Substitutions in a nanobody modelled against Sphingopyxis cytidine deaminase

The starting design is a 123-residue nanobody (VHH) docked against a helix of Sphingopyxis cytidine deaminase and the strands and loops beside it. All structures and outcomes described here are computed, and none has been checked by experiment.

Target: MTDARDALIAAARDAASRAYAPYSGYHVGAALLLDNGDVVTGANVENASYGLTLCAETAAIAKIANEGWIDRLAEVAIVGGRPDGDALIGSEPVHPCGRCRQILNEAAERSRADIWVHCASGDGTSIATYRLSELLPAAFGPKDLGLITD

Starting design: QVQLQESGGGLVQAGSSLRLACAATGSFDNIIEMGWYRQAPGKQRGMVAIIDSMGFRDYADSVKGRFTISRDNAKNTVYLQMNSLKPEDTATYYCHAVELRRGGIINPLGSYWGQGTQVTVSS

Predicted structure:
Amino acid sequence: MTDARDALIAAARDAASRAYAPYSGYHVGAALLLDNGDVVTGANVENASYGLTLCAETAAIAKIANEGWIDRLAEVAIVGGRPDGDALIGSEPVHPCGRCRQILNEAAERSRADIWVHCASGDGTSIATYRLSELLPAAFGPKDLGLITD
Amino acid sequence: QVQLQESGGGLVQAGSSLRLACAATGSFDNIIEMGWYRQAPGKQRGMVAIIDSMGFRDYADSVKGRFTISRDNAKNTVYLQMNSLKPEDTATYYCHAVELRRGGIINPLGSYWGQGTQVTVSS
Repeated sequence: MTDARDALIAAARDAASRAYAPYSGYHVGAALLLDNGDVVTGANVENASYGLTLCAETAAIAKIANEGWIDRLAEVAIVGGRPDGDALIGSEPVHPCGRCRQILNEAAERSRADIWVHCASGDGTSIATYRLSELLPAAFGPKDLGLITD
Repeated sequence: QVQLQESGGGLVQAGSSLRLACAATGSFDNIIEMGWYRQAPGKQRGMVAIIDSMGFRDYADSVKGRFTISRDNAKNTVYLQMNSLKPEDTATYYCHAVELRRGGIINPLGSYWGQGTQVTVSS
């Protein structure tokens, strides 16, 4: 697990280099691992109206949803920090916000999986790994509205 | 495909230094991680040091403080400076690279290995 997790975290850290974050300077990347081994990445997209900012996880989930792959999610890695030259700095793991936990839950329920969520610091010194149900207990989702049966 | 070319191995006395280099060449998009692994006879291959595209570095406990990994991103080349070598460091050292293809919705990960270079440290 550690080698595959490490590669997914590296993909998320690399994705952070493509963030559009001119207002905060804080870059976040996300990497989704699909059940067939494919990876889909995203990075945050800020807006002058701060409430319209898209999280990295949302950007990545939008890609798989539009491709019809929302039911294939297995794992997620999230990395964030401030750029300093060719590196990201920051020693605390970046966790998904509540909105992004809900967005991940939509895909996790459709995928019939309590997915792994790997949260890593920008400088790589800290990694925290969770089941999504630990981050969003008693979640409201597709099961509650009858979309997922049997 | 990524091709990895290792150099810098050899036979040295304990306490000496060596510098390994590994260049990624061939047809590839983005090399997001490179590193060194080693395998002694009768042992499993183990991580020695890795460095990713955003400066994250990690080392095996047995080499911390003695080995330093660095990367020239423009040349897609990784270096391993090995100081204060011990007989226990004797192994075949393999370069490893992870490619992430960024040109589409899917970003496939590729894992590539070099052929290995022998490092022998005599007592």

Numbering is sequential along each chain and follows no antibody scheme. In CDR1, Asn30 hydrogen-bonds to target Asp14, and Ile32 rests on Ala10, Ala11 and Asp14 of the same helix. In CDR2, Asp52 forms a salt bridge with target Arg13, Ser53 hydrogen-bonds to Asp14, and Met54 and Phe56 lie against Arg13. CDR3 reaches from the helix to the target's Asp38–Val39 strand and Trp69. Each step modifies the running best, initially this design, and is compared with it.

Step 1. The Met54Gly variant is predicted to bind worse than the running best and is not kept. In CDR2, Met54 contacts target Arg13, Ser17, Ala87 and Leu88 and shares a backbone hydrogen bond with Leu88. The glycine variant has no reliable pose, suggesting that methionine's long, nonpolar side chain helps seat the loop between helix and strand.

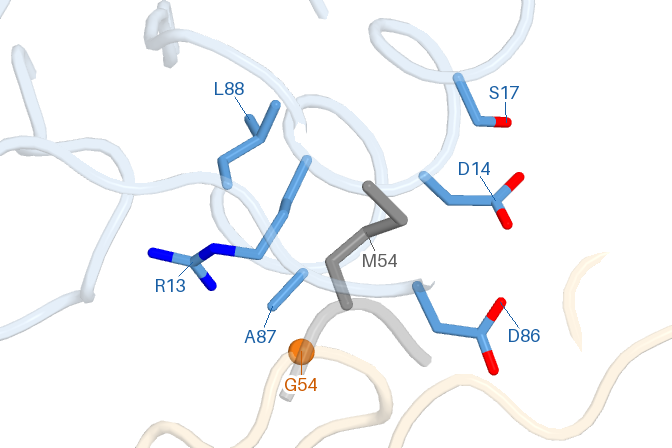
Met54Gly near target Arg13, Ser17, Ala87 and Leu88, with the old side chain in gray, the new in orange and target residues in blue. Only one of the repeated predictions is pictured each time, with dashes for its possible hydrogen bonds; the description keeps to bonds found in a majority of the models.

Step 2. Predicted affinity with Asn30Arg + Gly55Leu + Asn107Gly improves, and all three are carried forward. Arg30 replaces a hydrogen bond to target Asp14 with a salt bridge, which binder Arg102 gives up, although it also sits near the like-charged target Arg18. Leu55 covers target Asp86 and Ala87, where glycine only grazed Asp86. In CDR3, Gly107 loses asparagine's hydrogen bonds to target Thr41 but keeps the backbone bond to Val39. The individual contributions cannot be separated.

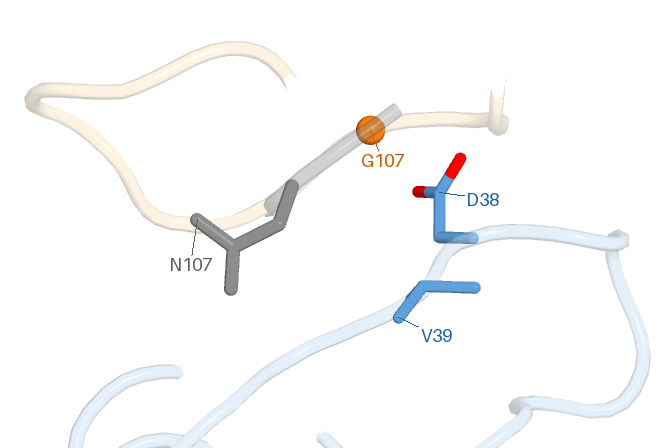
Asn107Gly beside target Asp38 and Val39, with the old binder superimposed on the new pose.

Step 3. Carrying Ser53Tyr + Phe56Asn + Ile106Met + Gly107Lys, the binder is expected to fall far short of the running best, which stands. No dependable pose emerges. The changes affect Ser53's hydrogen bond to target Asp14, Phe56's contact with Arg13, Ile106's with Val40 and Trp69, and the backbone pairing at Val39, so the cause cannot be localized.

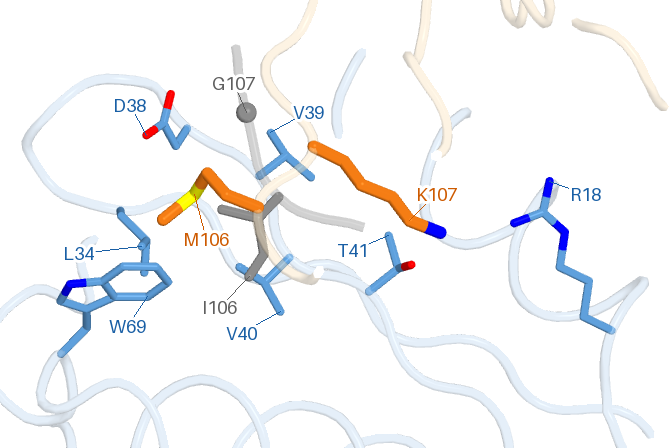
Ile106Met + Gly107Lys near target Asp38, Val39, Val40 and Trp69.

Step 4. The Met54Leu + Phe56Arg + Ile106Leu variant shows much poorer predicted binding and is discarded. It too cannot be placed with confidence. Arg56 puts a positive charge where phenylalanine lay against target Arg13, and branched Leu54 may not match methionine's reach. Both explanations are plausible, but neither is isolated.

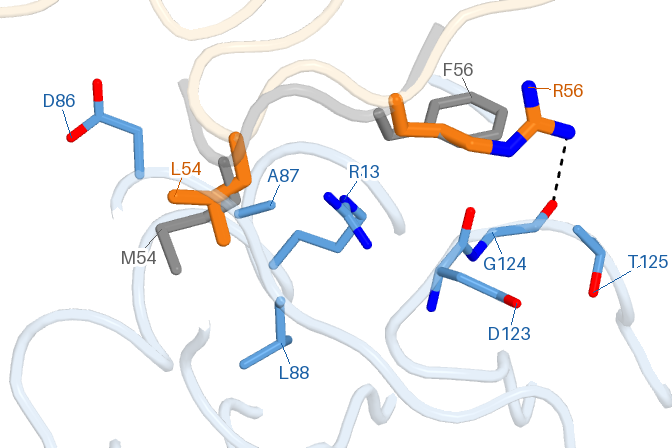
Met54Leu + Phe56Arg near target Arg13, Ala87, Leu88 and Asp123.

Step 5. Given Pro108Arg, predicted binding rises, and the variant becomes the running best. The CDR3 proline only brushes target Gly37 and Asp38, whereas arginine lies against Gly37 and forms a salt bridge with Asp38. Nearby, binder Ile105 gains contact with target Glu67, and Ile106 with Asp38. The new charge pair probably accounts for the gain.

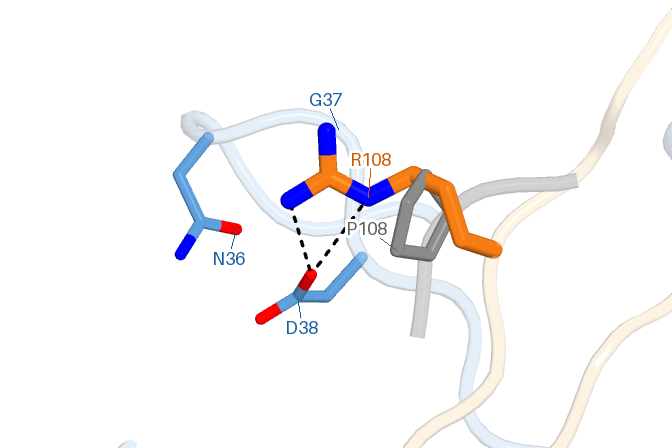
Pro108Arg beside target Asn36, Gly37 and Asp38.

Step 6. Scored against the running best, Phe56Tyr is predicted to be about equivalent, and phenylalanine stays. Both rings contact target Arg13, Asp123 and Gly124. The added hydroxyl appears to find no partner and to cause no obstruction.

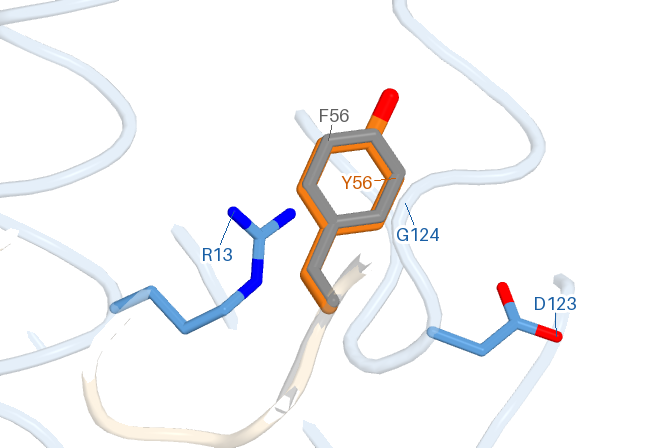
Phe56Tyr beside target Arg13, Asp123 and Gly124.

Step 7. Computed affinity with Ile106Leu + Leu109Phe improves on the running best, and both are adopted. Leu106 touches target Asp38 and Trp69 just as isoleucine did. Phe109 extends leucine's contact with target Ala7 and Val39 to Leu8 and Ala11. Fuller coverage of this nonpolar patch between helix and strand is the likelier source of the gain.

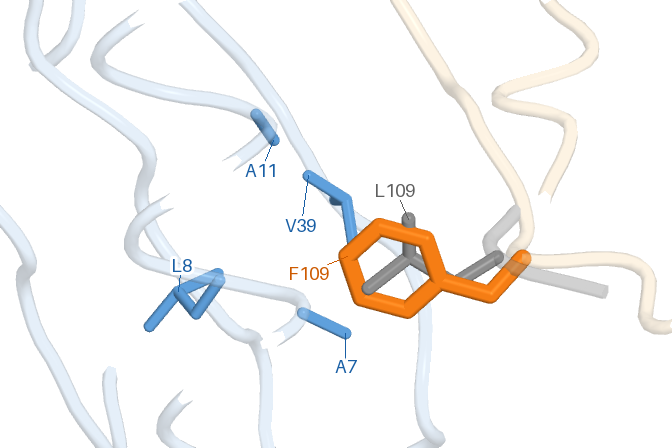
Leu109Phe against target Ala7, Leu8, Ala11 and Val39.

Step 8. With Leu100Arg, the binder is predicted to underperform the running best by a wide margin, so leucine stays. This CDR3 leucine rests on target Val39. Arginine hydrogen-bonds to the Val39 backbone and touches Thr41, but brings its charge close to target Arg18, while binder Arg108 loses contact with Gly37. Repulsion and lost hydrophobic packing probably outweigh the new bond.

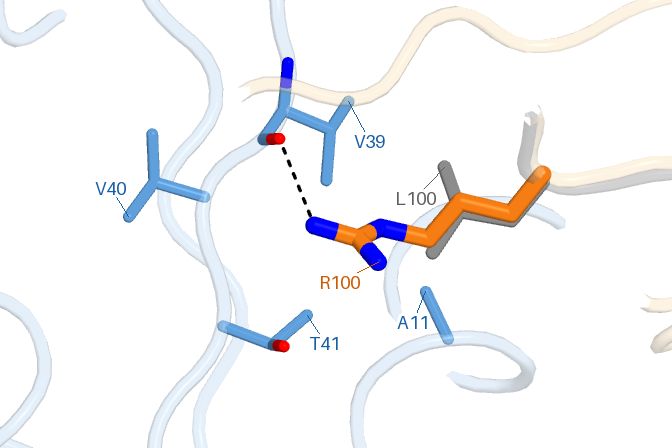
Leu100Arg near target Ala11, Val39 and Thr41.

Step 9. The Leu55Thr + Phe109Leu variant shows poorer modelled binding and is not retained. Thr55 still touches target Ala87 and trades packing on Asp86 for a hydrogen bond to its backbone. Leu109 loses target Leu8 and Ala11. This agrees with step 7 in favoring the larger ring, although threonine may share responsibility.

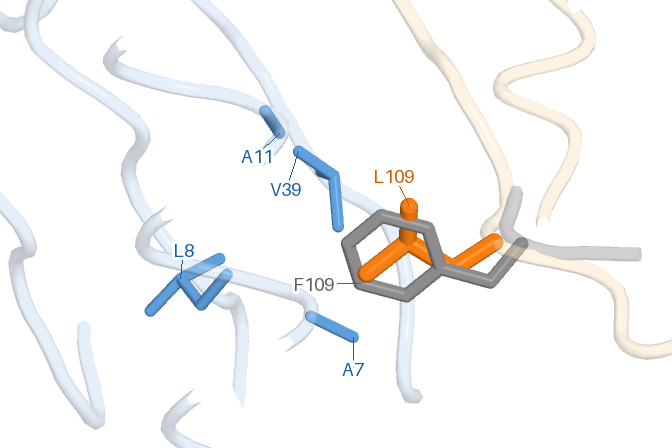
Phe109Leu against target Ala7, Leu8, Ala11 and Val39.

Step 10. Given Arg30Lys + Ile32Arg + Leu106Val, predicted binding drops sharply, and the running best is unchanged. The variant lacks a trustworthy pose. Arg32 plausibly fits poorly where isoleucine covered target Ala10 and Ala11. However, Lys30 also alters the partner of target Asp14, and Val106 shortens the side chain facing Trp69.

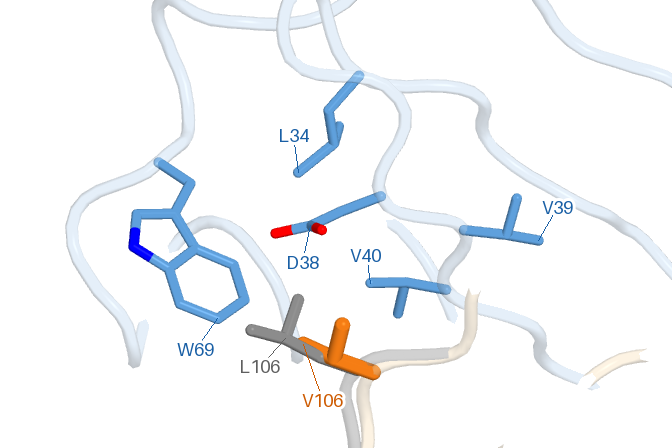
Leu106Val near target Asp38, Val40 and Trp69.

Step 11. The Glu33Met + Leu55Gly + Phe56Tyr + Gly107His variant is predicted to bind worse and is set aside. In CDR1, Met33 exchanges a hydrogen bond to target Thr2 for packing on Asp6. Gly55 loses target Asp86 and Ala87, while Tyr56 keeps phenylalanine's contacts. His107 retains the backbone bond and adds packing on target Val39 and a hydrogen bond to Thr41, but binder Leu100 leaves Val39. The added contacts apparently fail to offset the losses.

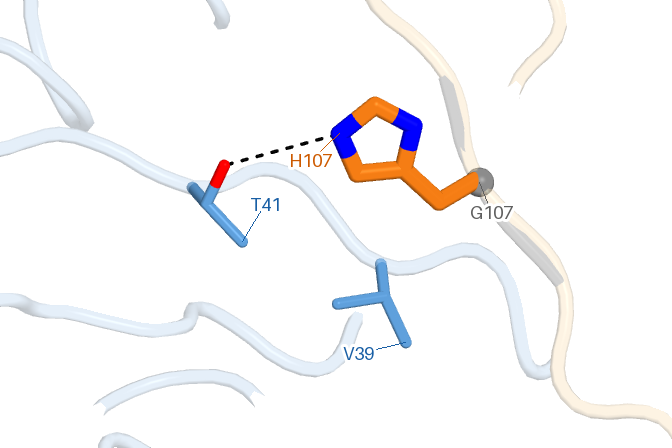
Gly107His beside target Val39 and Thr41.

Step 12. Predicted affinity with Arg30Tyr + Ile105Val + Leu106Tyr + Arg108Ser declines steeply, and none is kept. Tyr30 only hydrogen-bonds to and packs against target Asp14, and Ser108 hardly reaches Asp38, so both salt bridges disappear. Val105 loses target Trp69, whereas Tyr106 preserves leucine's contacts. The missing charge pairs are a likely cause, though binder Met54 also loses its backbone bond and Leu100 its contact with target Val39.

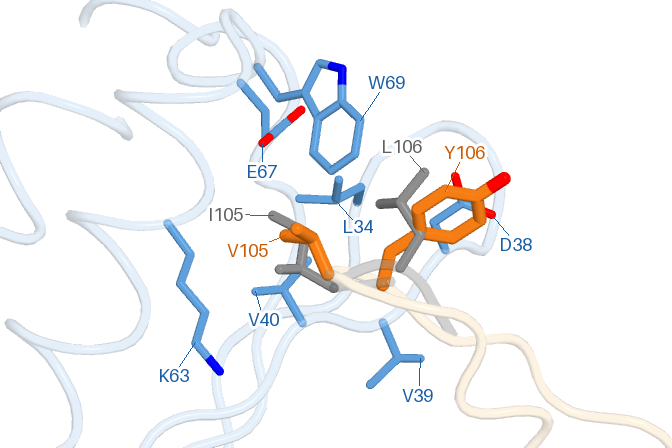
Ile105Val + Leu106Tyr near target Asp38, Lys63, Glu67 and Trp69.

Step 13. Carrying Ser53Tyr + Leu55Tyr + Arg108Lys, the binder is expected to bind less well than the running best, which remains. Tyr53 loses the hydrogen bond to target Asp14, Tyr55 loses Ala87, and Met54 its backbone bond to Leu88. Lys108 keeps the salt bridge to target Asp38, but not arginine's packing or its hydrogen bond to the Asn36 backbone. Charge alone may therefore not replace arginine, though the CDR2 changes confound the comparison.

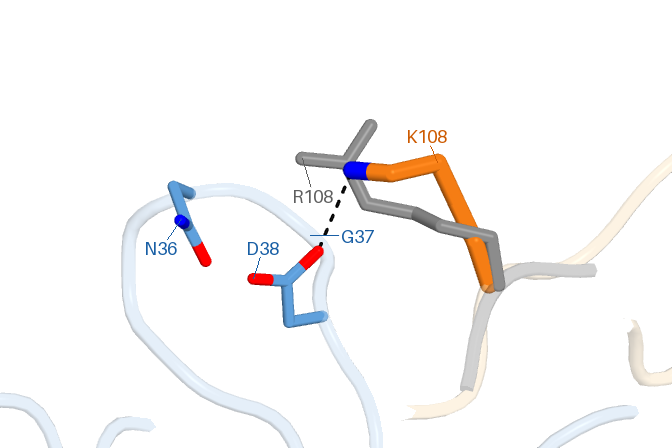
Arg108Lys beside target Asn36, Gly37 and Asp38.

Step 14. The Ile32Met + Ser53His + Arg108Ala variant shows far poorer computed binding and is dropped. Its placement is uncertain. Alanine cannot form the salt bridge to target Asp38, and the other substitutions change the residues fitted against Ala10, Ala11 and Asp14. Both ends of the interface may be weakened at once.

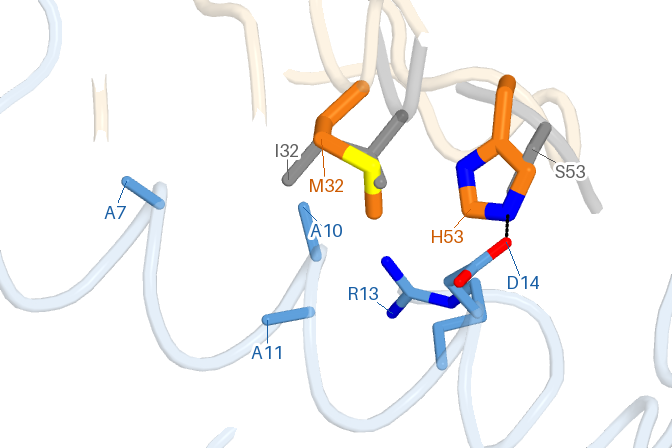
Ile32Met + Ser53His near target Ala10, Ala11, Arg13 and Asp14.

Step 15. Given Met54Phe + Phe56Ala + Gly107Asn, predicted binding drops, and the running best holds. Phe54 gains target Asp14 and Ala87 but loses Leu88 altogether, while neighboring Ser53 loses its hydrogen bond to Asp14. Ala56 still touches target Arg13, and Asn107 adds contact with Val39. Binder Asp58 comes near the like-charged target Asp6. The rigid ring at position 54 may shift CDR2, but its effect is not isolated.

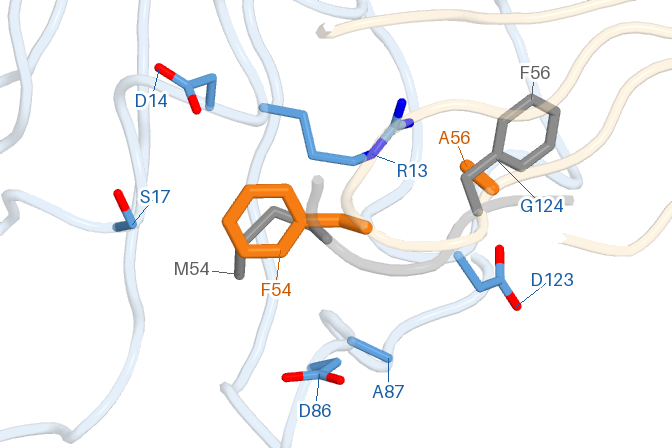
Met54Phe + Phe56Ala near target Arg13, Asp14, Ser17 and Ala87.

Step 16. Scored against the running best, Arg30Tyr + Leu106Met + Arg108His is predicted to be much worse and is not adopted. Met106 retains target Asp38 and Trp69, but Tyr30 forms no salt bridge with Asp14, and His108 scarcely meets Asp38. As in step 12, Met54's backbone bond and Leu100's packing also go. The repetition points toward the two arginines without distinguishing between them.

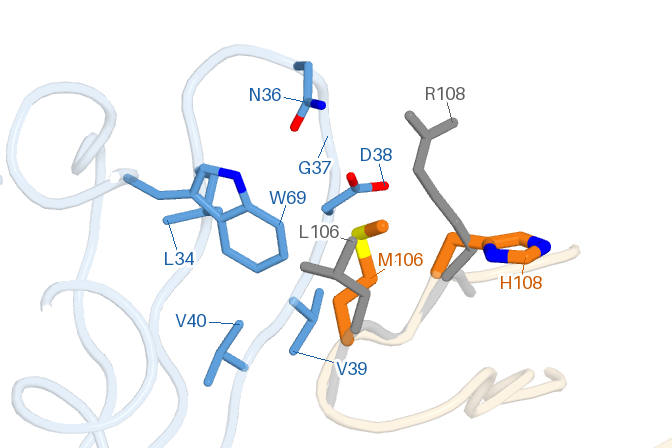
Leu106Met + Arg108His near target Gly37, Asp38 and Trp69.

Step 17. Predicted affinity with Phe56Ala + Arg57Pro + Gly103Ser + Gly110Tyr improves, and all four are carried forward. Ala56 keeps target Arg13 but loses Gly124, and Pro57, replacing an arginine with no stable contact, just brushes Asp123 and Gly124. CDR3 positions 103 and 110 make no lasting contact before or after. Binder Met54 gains target Ala87 but loses its backbone bond to Leu88, and Leu55 and Arg108 each lose some packing. The contacts do not explain the gain, though stiffer loops might.

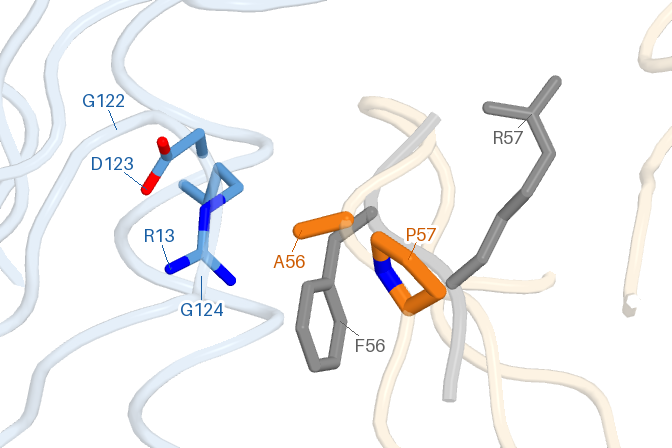
Phe56Ala + Arg57Pro near target Arg13, Asp123 and Gly124.

The design from step 17 is the overall best, with a confidently modelled interface and far better predicted binding than the start. It carries Asn30Arg + Gly55Leu + Phe56Ala + Arg57Pro + Gly103Ser + Ile106Leu + Asn107Gly + Pro108Arg + Leu109Phe + Gly110Tyr.

Final design: QVQLQESGGGLVQAGSSLRLACAATGSFDRIIEMGWYRQAPGKQRGMVAIIDSMLAPDYADSVKGRFTISRDNAKNTVYLQMNSLKPEDTATYYCHAVELRRSGILGRFYSYWGQGTQVTVSS

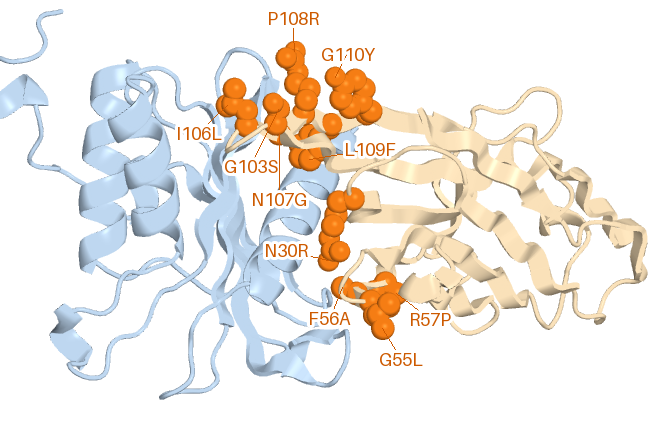
The final complex, with the target in pale blue, the binder in pale orange and side chains that differ from the start as orange spheres.

The predictions favor a binder that pairs with the target's exposed charges and covers the nonpolar surface between them. The clearest single-substitution evidence supports arginine at position 108 against target Asp38, methionine at 54 between Arg13 and Leu88, and leucine at 100 on Val39. Combined substitutions also favor Phe109 over the target's Ala7–Leu8–Ala11 patch, Arg30 and small, polar Ser53 at Asp14, Ile32 on Ala10 and Ala11, and Leu55 at Asp86. Asp52 pairs with target Arg13, aliphatic Ile105 and Leu106 cover Trp69, and Gly107 bonds to Val39 through its backbone alone. Position 56 does not appear to need a ring. The predictions disfavor arginine at 100 near target Arg18, removal of the side chain at 54, and combinations that give up the salt bridges to Asp14 and Asp38.